The starting design is a 72-residue minibinder whose two helices lie against the target, an antitoxin SocA-like Panacea domain-containing protein from Bacteria candidate phyla.

Target sequence: MTRDEWLVLAIAAADEAGISPIQLQQSVFLFSLKREKDLGPDFYDFEPHNYGSAAKEAEGPFSQALYADLDALVADGLVSKSWQPGAPWSVFRPTERANDWIKDLRREAQKDALSYLEEAVAWVRQLSVYESVHKTASIRVIG

Starting design: SEERERRLRELDEEKDRLEYTGILIIFNMWVVVYRGPGGGIDWEEYRRLRRRLEEVERRLFEVNREYFRVLA

Predicted complex (target, then binder):
């Protein structure tokens, strides 16, 4: 499975409330960390980068490729980006055009990998931004 | 109208800039926690980033409120 196929499965794992871009980055980060050896060399790179002083605002475990793939999925009409009154952050959901594709991907995916991804999404979505920072950063120390 | 559509586009662009800035701040907070385990965390830097994130969120609320006022 390709990285964009896993990305859309991560978005589909959220409920009707959708998933924010930071929740998505963190969920896919956890997935990559636990499934690293089963994911090809083209999967998203989340390692903390040694950003030089010239990269002042891009410091941290952020995947530019994930953000670009997300934008491409939205442009293709497979993912919707929505913004609700009183909710400062955008959320993402699969569109109806993606339903059959997601169904096929779920059938094809390795079951334990998909189960972990779905659990990671559910866990991350229950955390505040501040909780998620501390908990996701500490996982490498513990595990 | 063309004026209304231009205003909505401007607000959407401001939203995108603010969201990107907020995501980067969150990742910088992650770096502070990751690189300082066991009491080596630079809490002054963490709180500075948190205050910047709170300002970004306040601005996002303001842009959100104006966007939906104009849209309606």
């Amino acid at each position: 499975m390709t990285r964009d196929e896993w990305l859309v499965l991560a978005i589909a794992a959220a409920d009707e409330a959708g998933i924010s871009p930071i929740q998505l980055q963190q969920s896919v980060f956890l997935f990559s960390l636990k499934r690293e050896k089963d994911l090809g060399p083209d999967f998203y790179d989340f390692e903390p980068h040694n950003y030089g002083s010239a990269a002042k605002e891009a410091e941290g475990p952020f995947s530019q490729a994930l953000y670009a793939d997300l934008d491409a999925l939205v442009a293709d009409g497979l993912v919707s980006k929505s913004w609700q009154p009183g909710a400062p952050w955008s959320v993402f959901r699969p569109t109806e055009r993606a339903n059959d594709w997601i169904k096929d991907l779920r059938r094809e995916a390795q079951k334990d990998a998909l189960s972990y991804l779905e659990e990671a999404v559910a866990w991350v979505r229950q955390l505040s931004v501040y909780e998620s920072v501390h908990k996701t950063a500490s996982i490498r120390v513990i595990g | 109208s063309e004026e209304r559509e231009r205003r909505l586009r401007e607000l959407d662009e401001e939203k995108d800039r603010l969201e990107y800035t907020g995501i980067l701040i969150i990742f910088n907070m992650w770096v502070v926690v990751y690189r300082g385990p066991g009491g080596g965390i630079d809490w002054e830097e963490y709180r500075r980033l948190r205050r910047r994130l709170e300002e970004v969120e306040r601005r996002l609320f303001e842009v959100n409120r104006e966007y939906f006022r104009v849209l309606a």

The binder's first helix runs from target Lys81 and Ser90, across a nonpolar patch around Phe62, to the target helix bearing Val133 and Ala137. Its second helix meets target Tyr130 and His134 at one end and the target loop from Trp83 to Trp89 at the other. All structures and changes in binding described here are computed predictions, not measurements. Each trial mutates the best design so far, called the reference, and is compared with it.

What happens with F27A/F61Y, one mutation in each helix? The pair ranks higher and becomes the reference. Binder Phe27 lies against target Gln25, Gly60, Pro61 and Phe62, whereas alanine reaches only Pro61. Binder Tyr61 rests on target Pro88, as phenylalanine does. Perhaps the ring at 27 crowds the target loop, but neither mutation can be credited alone.

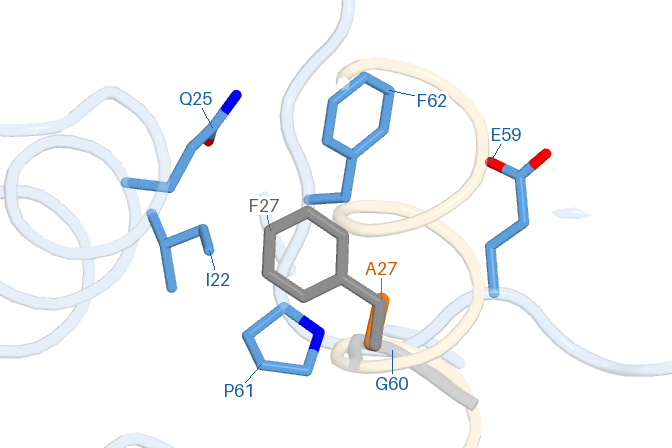
F27A, with the old side chain gray, the new one orange and target residues, including Gln25, Pro61 and Phe62, blue. These views use one predicted model apiece and draw its polar contacts as dashes; the text follows the consensus of the predictions, so the two can differ.

How does Y20F, which removes a hydroxyl from the first helix, fare? It is predicted to be harmless but no help, so the reference stays. Either ring sits against target Phe62 and Tyr67, suggesting that the hydroxyl adds little to this aromatic packing.

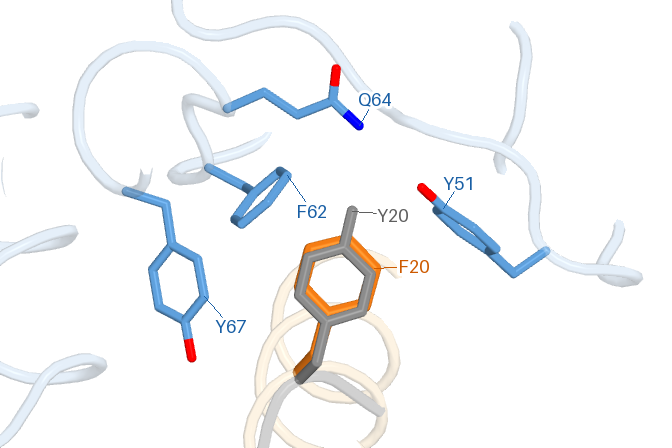
Y20F beside target Tyr51, Phe62, Gln64 and Tyr67.

What about I26L/F68R, in the first helix and near the end of the second? Predicted affinity falls. Binder Leu26 keeps the contacts with target Ile22 and Val129 and adds Val133. Binder Phe68, however, covers target Trp83, Gln84 and Pro85, while arginine only grazes Pro85. That lost packing is a plausible cause, though the mutations are not separated here.

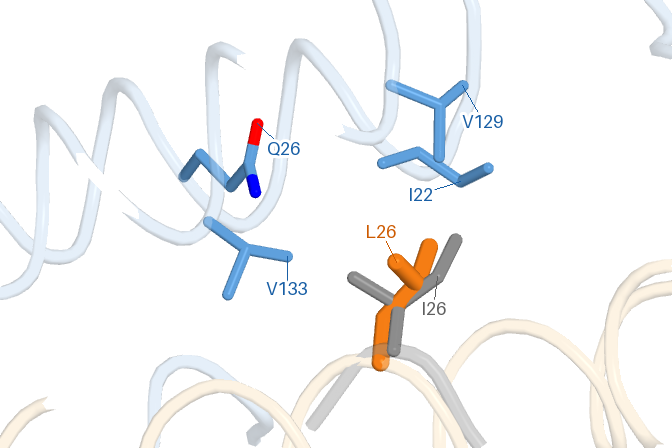
I26L among target Ile22, Gln26, Val129 and Val133.

Where does D16L/F68W, which removes a charge and enlarges a ring, land? It ranks far lower, and no reliable bound arrangement emerges. Leucine cannot make the salt bridge that joins binder Asp16 to target Lys81, and tryptophan may be too large for the place of Phe68 on the target loop. Either could be responsible.

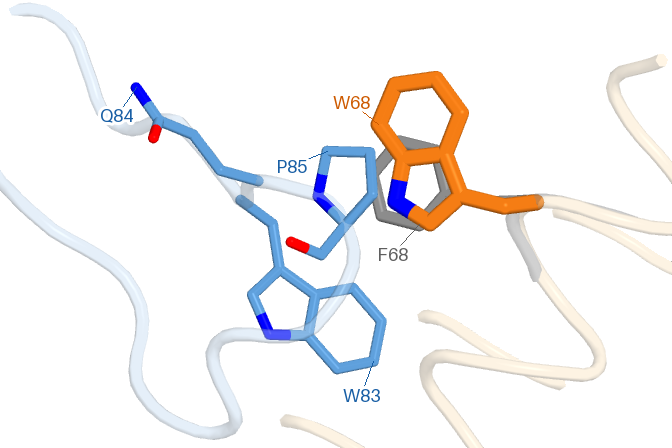
F68W, laid onto the reference pose, with target Trp83, Gln84 and Pro85.

What follows from W30L/Y34Q, replacing two aromatics late in the first helix? The pair is predicted to be very harmful. Binder Trp30 fills a broad site including target Phe29, Pro61, Val133 and Ala137, and hydrogen-bonds to Thr136. Leucine keeps some packing but loses that bond and the reach to target Phe29, Gly60 and Arg140. Binder Gln34 stays against target Arg140, trading Val141 for Ala137. An underfilled site at 30 seems the likelier explanation, without excluding a cost at 34.

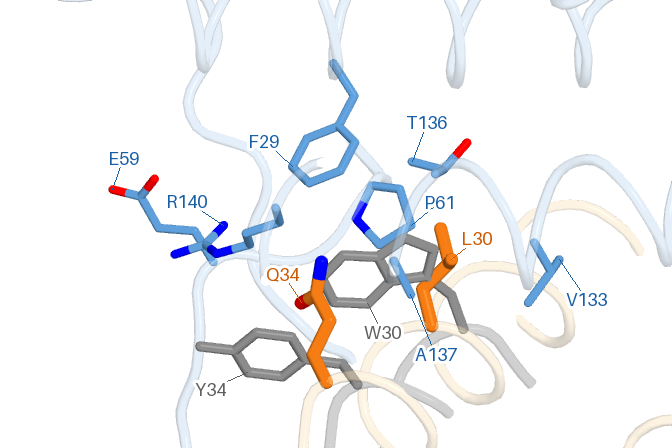
W30L/Y34Q with target Phe29, Pro61, Val133, Thr136, Ala137 and Arg140.

How do two methionines, E19M/F68M, compare with the reference? Predicted affinity falls sharply, and the binder cannot be placed with confidence. In the reference, binder Glu19 lies on target Trp89 and hydrogen-bonds to both the backbone and side chain of Ser90. Methionine is a poor substitute for that carboxylate, and at 68 it lacks a flat ring, so both ends of the loop may be held less well.

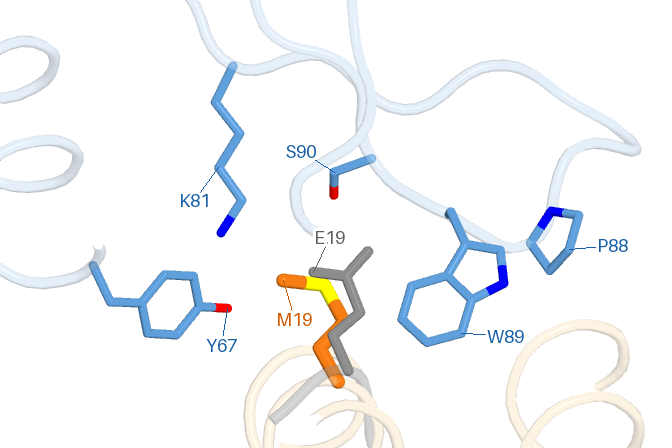
E19M, laid onto the reference pose, near target Lys81, Trp89 and Ser90.

And two adjacent leucines, E19L/Y20L? This variant ranks far lower, with its placement uncertain. Leucine's side chain cannot hydrogen-bond to target Ser90 from position 19, nor offer a ring to target Phe62 and Tyr67 from position 20. Both losses may contribute.

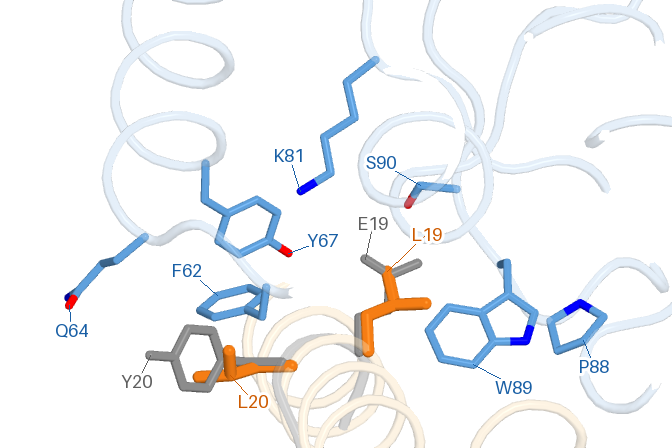
E19L/Y20L, laid onto the reference pose, with target Phe62, Tyr67, Trp89 and Ser90.

What does D12E/E57K do, lengthening one acid and reversing the charge of another? Predicted affinity rises, and both mutations join the reference. Binder position 12 has no lasting contact either way. In the second helix, Glu57 merely brushes target Trp89 and Tyr130, whereas lysine settles against Trp89, a pairing that suits a long, positive side chain. Nearby, binder Glu54 gains a hydrogen bond to target Tyr130. These contacts point toward Lys57 without isolating it.

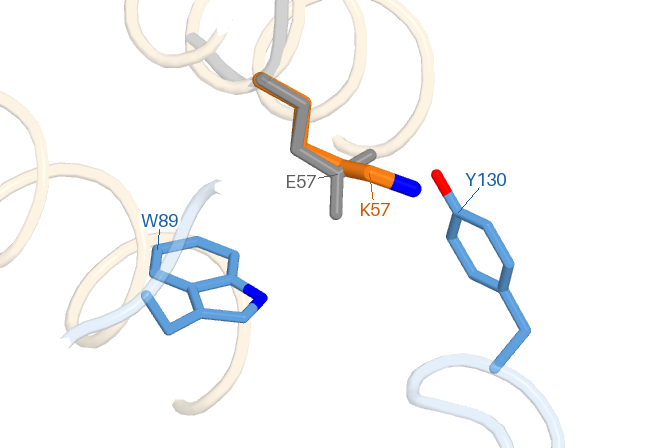
E57K beside target Trp89 and Tyr130.

Does E54Q, turning that second-helix acid into an amide, make a difference? It is predicted to be harmful. The hydrogen bond to target Tyr130 gives way to a glancing touch, probably because a neutral amide accepts the phenol's hydrogen less strongly than a carboxylate does.

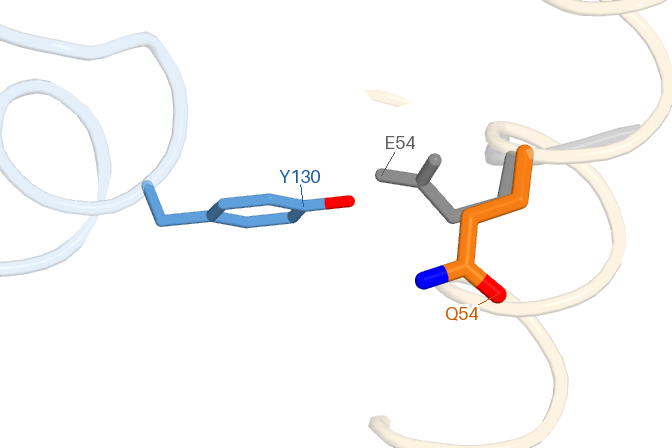
E54Q beside target Tyr130.

What comes of E19R/V31E, two changes of charge along the first helix? Predicted affinity falls steeply, leaving no dependable model of the complex. Arginine brings bulk and positive charge where binder Glu19 bonds to target Ser90. Binder Val31 rests against target Glu59, which might repel a glutamate.

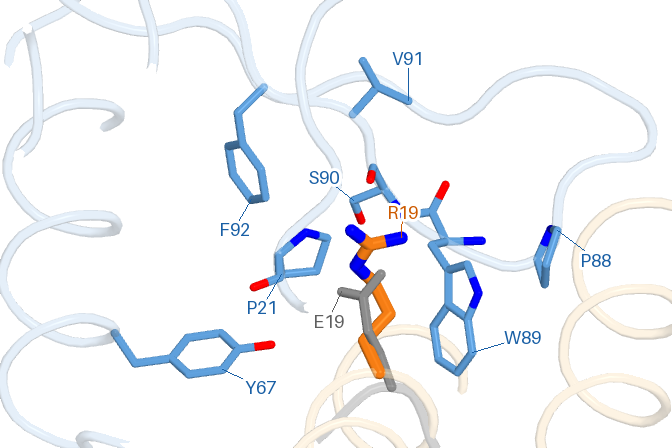
E19R, laid onto the reference pose, with target Pro21, Trp89 and Ser90.

How does F68L fare on its own? It ranks far lower. Leucine keeps no stable contact with the target, whereas phenylalanine spans target Trp83, Gln84 and Pro85. This single mutation suggests that being hydrophobic is not enough here, and that the ring's shape and reach matter.

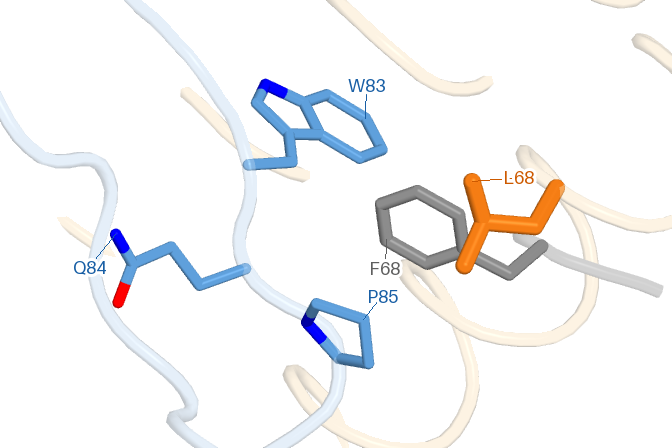
F68L with target Trp83, Gln84 and Pro85.

Which way does I23M/Y34E, both in the first helix, move the design? Predicted affinity falls. Binder Met23 retains target Pro21, Phe62 and Tyr67 but loses Ile22, and position 34 shifts from target Arg140 to Val141. Branched isoleucine may fit better than flexible methionine, but these small changes do not settle the cause.

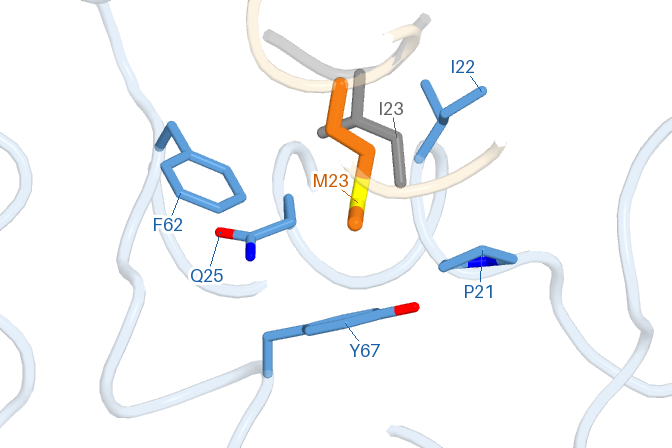
I23M among target Pro21, Ile22, Phe62 and Tyr67.

What if arginine at 19 has a different partner, as in E19R/L24E? The combination is predicted to be very harmful, and the binder finds no convincing position. Besides giving up the carboxylate at target Ser90, it puts a charge where binder Leu24 meets the rings of target Tyr51 and Phe62, probably an unfavorable setting.

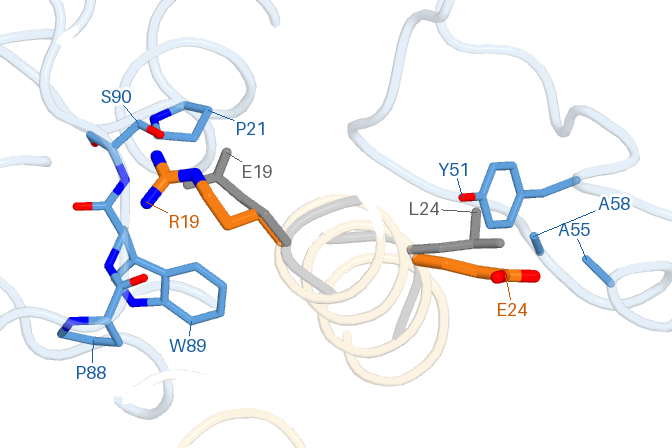
E19R/L24E, laid onto the reference pose, with target Pro21, Tyr51, Trp89 and Ser90.

What is the effect of K15L, which takes a positive charge off the first helix? It is predicted to be helpful and is carried forward. Binder Lys15 lies on target Trp83 and hydrogen-bonds to Ser90, but sits close to the like-charged target Lys81. Leucine gives up the bond and keeps the packing, while binder Glu19 gains a salt bridge to target Lys81. Better charge matching plausibly outweighs the losses, which include three second-helix residues parting from target Trp83.

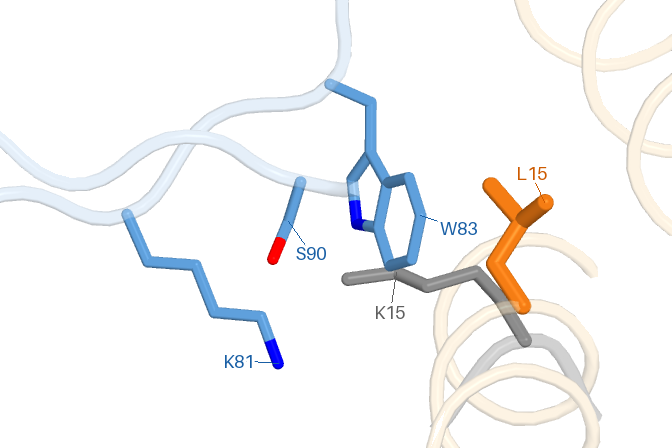
K15L with target Lys81, Trp83 and Ser90.

Where does Y34R/E54D, adding a positive charge and shortening an acid, leave things? It ranks about the same, so the reference is unchanged. Binder Tyr34 only skims target Ala137, whereas arginine forms a salt bridge with target Glu47 and hydrogen-bonds to the backbone of Ala137 and Ile139. Repulsion from nearby target Arg140 may offset those gains. Binder Asp54 preserves the hydrogen bond to target Tyr130.

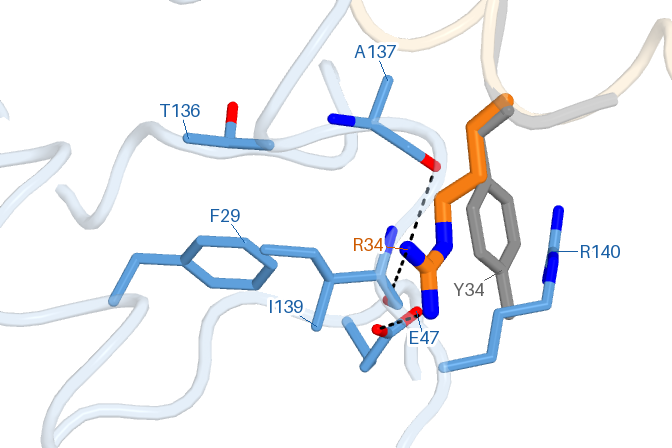
Y34R with target Glu47, Ala137, Ile139 and Arg140.

How does E12H/R50E, one mutation in each helix, turn out? Predicted affinity falls a long way. Binder position 12 hardly reaches target Trp83 in either form. Binder Arg50 lies against target Tyr130, but glutamate loses that contact, and binder Met29 and Glu54 also let go of the tyrosine. Disruption of this cluster is the likely cause, though R50E is not tested alone.

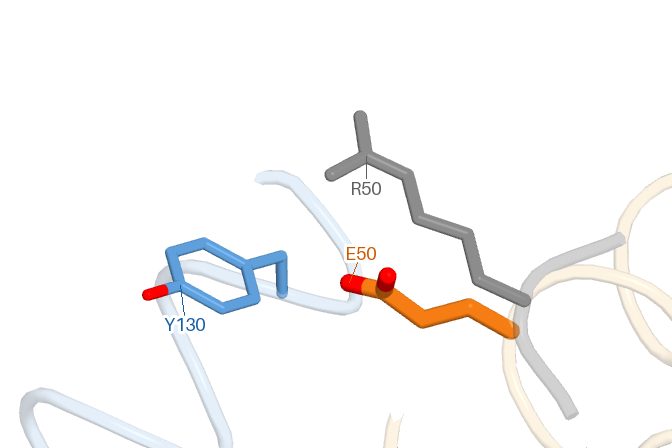
R50E beside target Tyr130.

The best design overall carries D12E/K15L/F27A/E57K/F61Y. It ranks far higher than the start, and its interface is predicted with confidence.

Final design: SEERERRLRELEEELDRLEYTGILIIANMWVVVYRGPGGGIDWEEYRRLRRRLEEVKRRLYEVNREYFRVLA

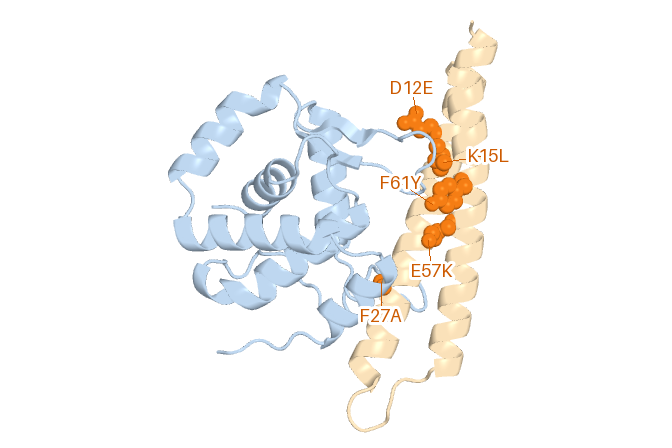
The whole final complex, with the target pale blue, the binder pale orange and the side chains of D12E/K15L/F27A/E57K/F61Y as orange spheres.

What, then, does this target want from a binder? Around target Lys81 and the loop that follows, the predictions favor binder Phe68, nonpolar Leu15 and the acids Asp16 and Glu19, with Lys57 against target Trp89. Across the nonpolar middle they favor an aromatic ring at binder position 20, hydrophobic Ile23 and Leu24, a small residue at 27 and the large Trp30. Around target Tyr130 they favor binder Arg50 and a carboxylate at 54. The evidence is most direct at positions 15, 20, 54 and 68, each mutated alone; the rest is inferred from pairs. The predictions argue against placing a positive charge beside target Lys81, trading Phe68 or Trp30 for leucine, or removing the acids that bond to target Ser90 and Tyr130.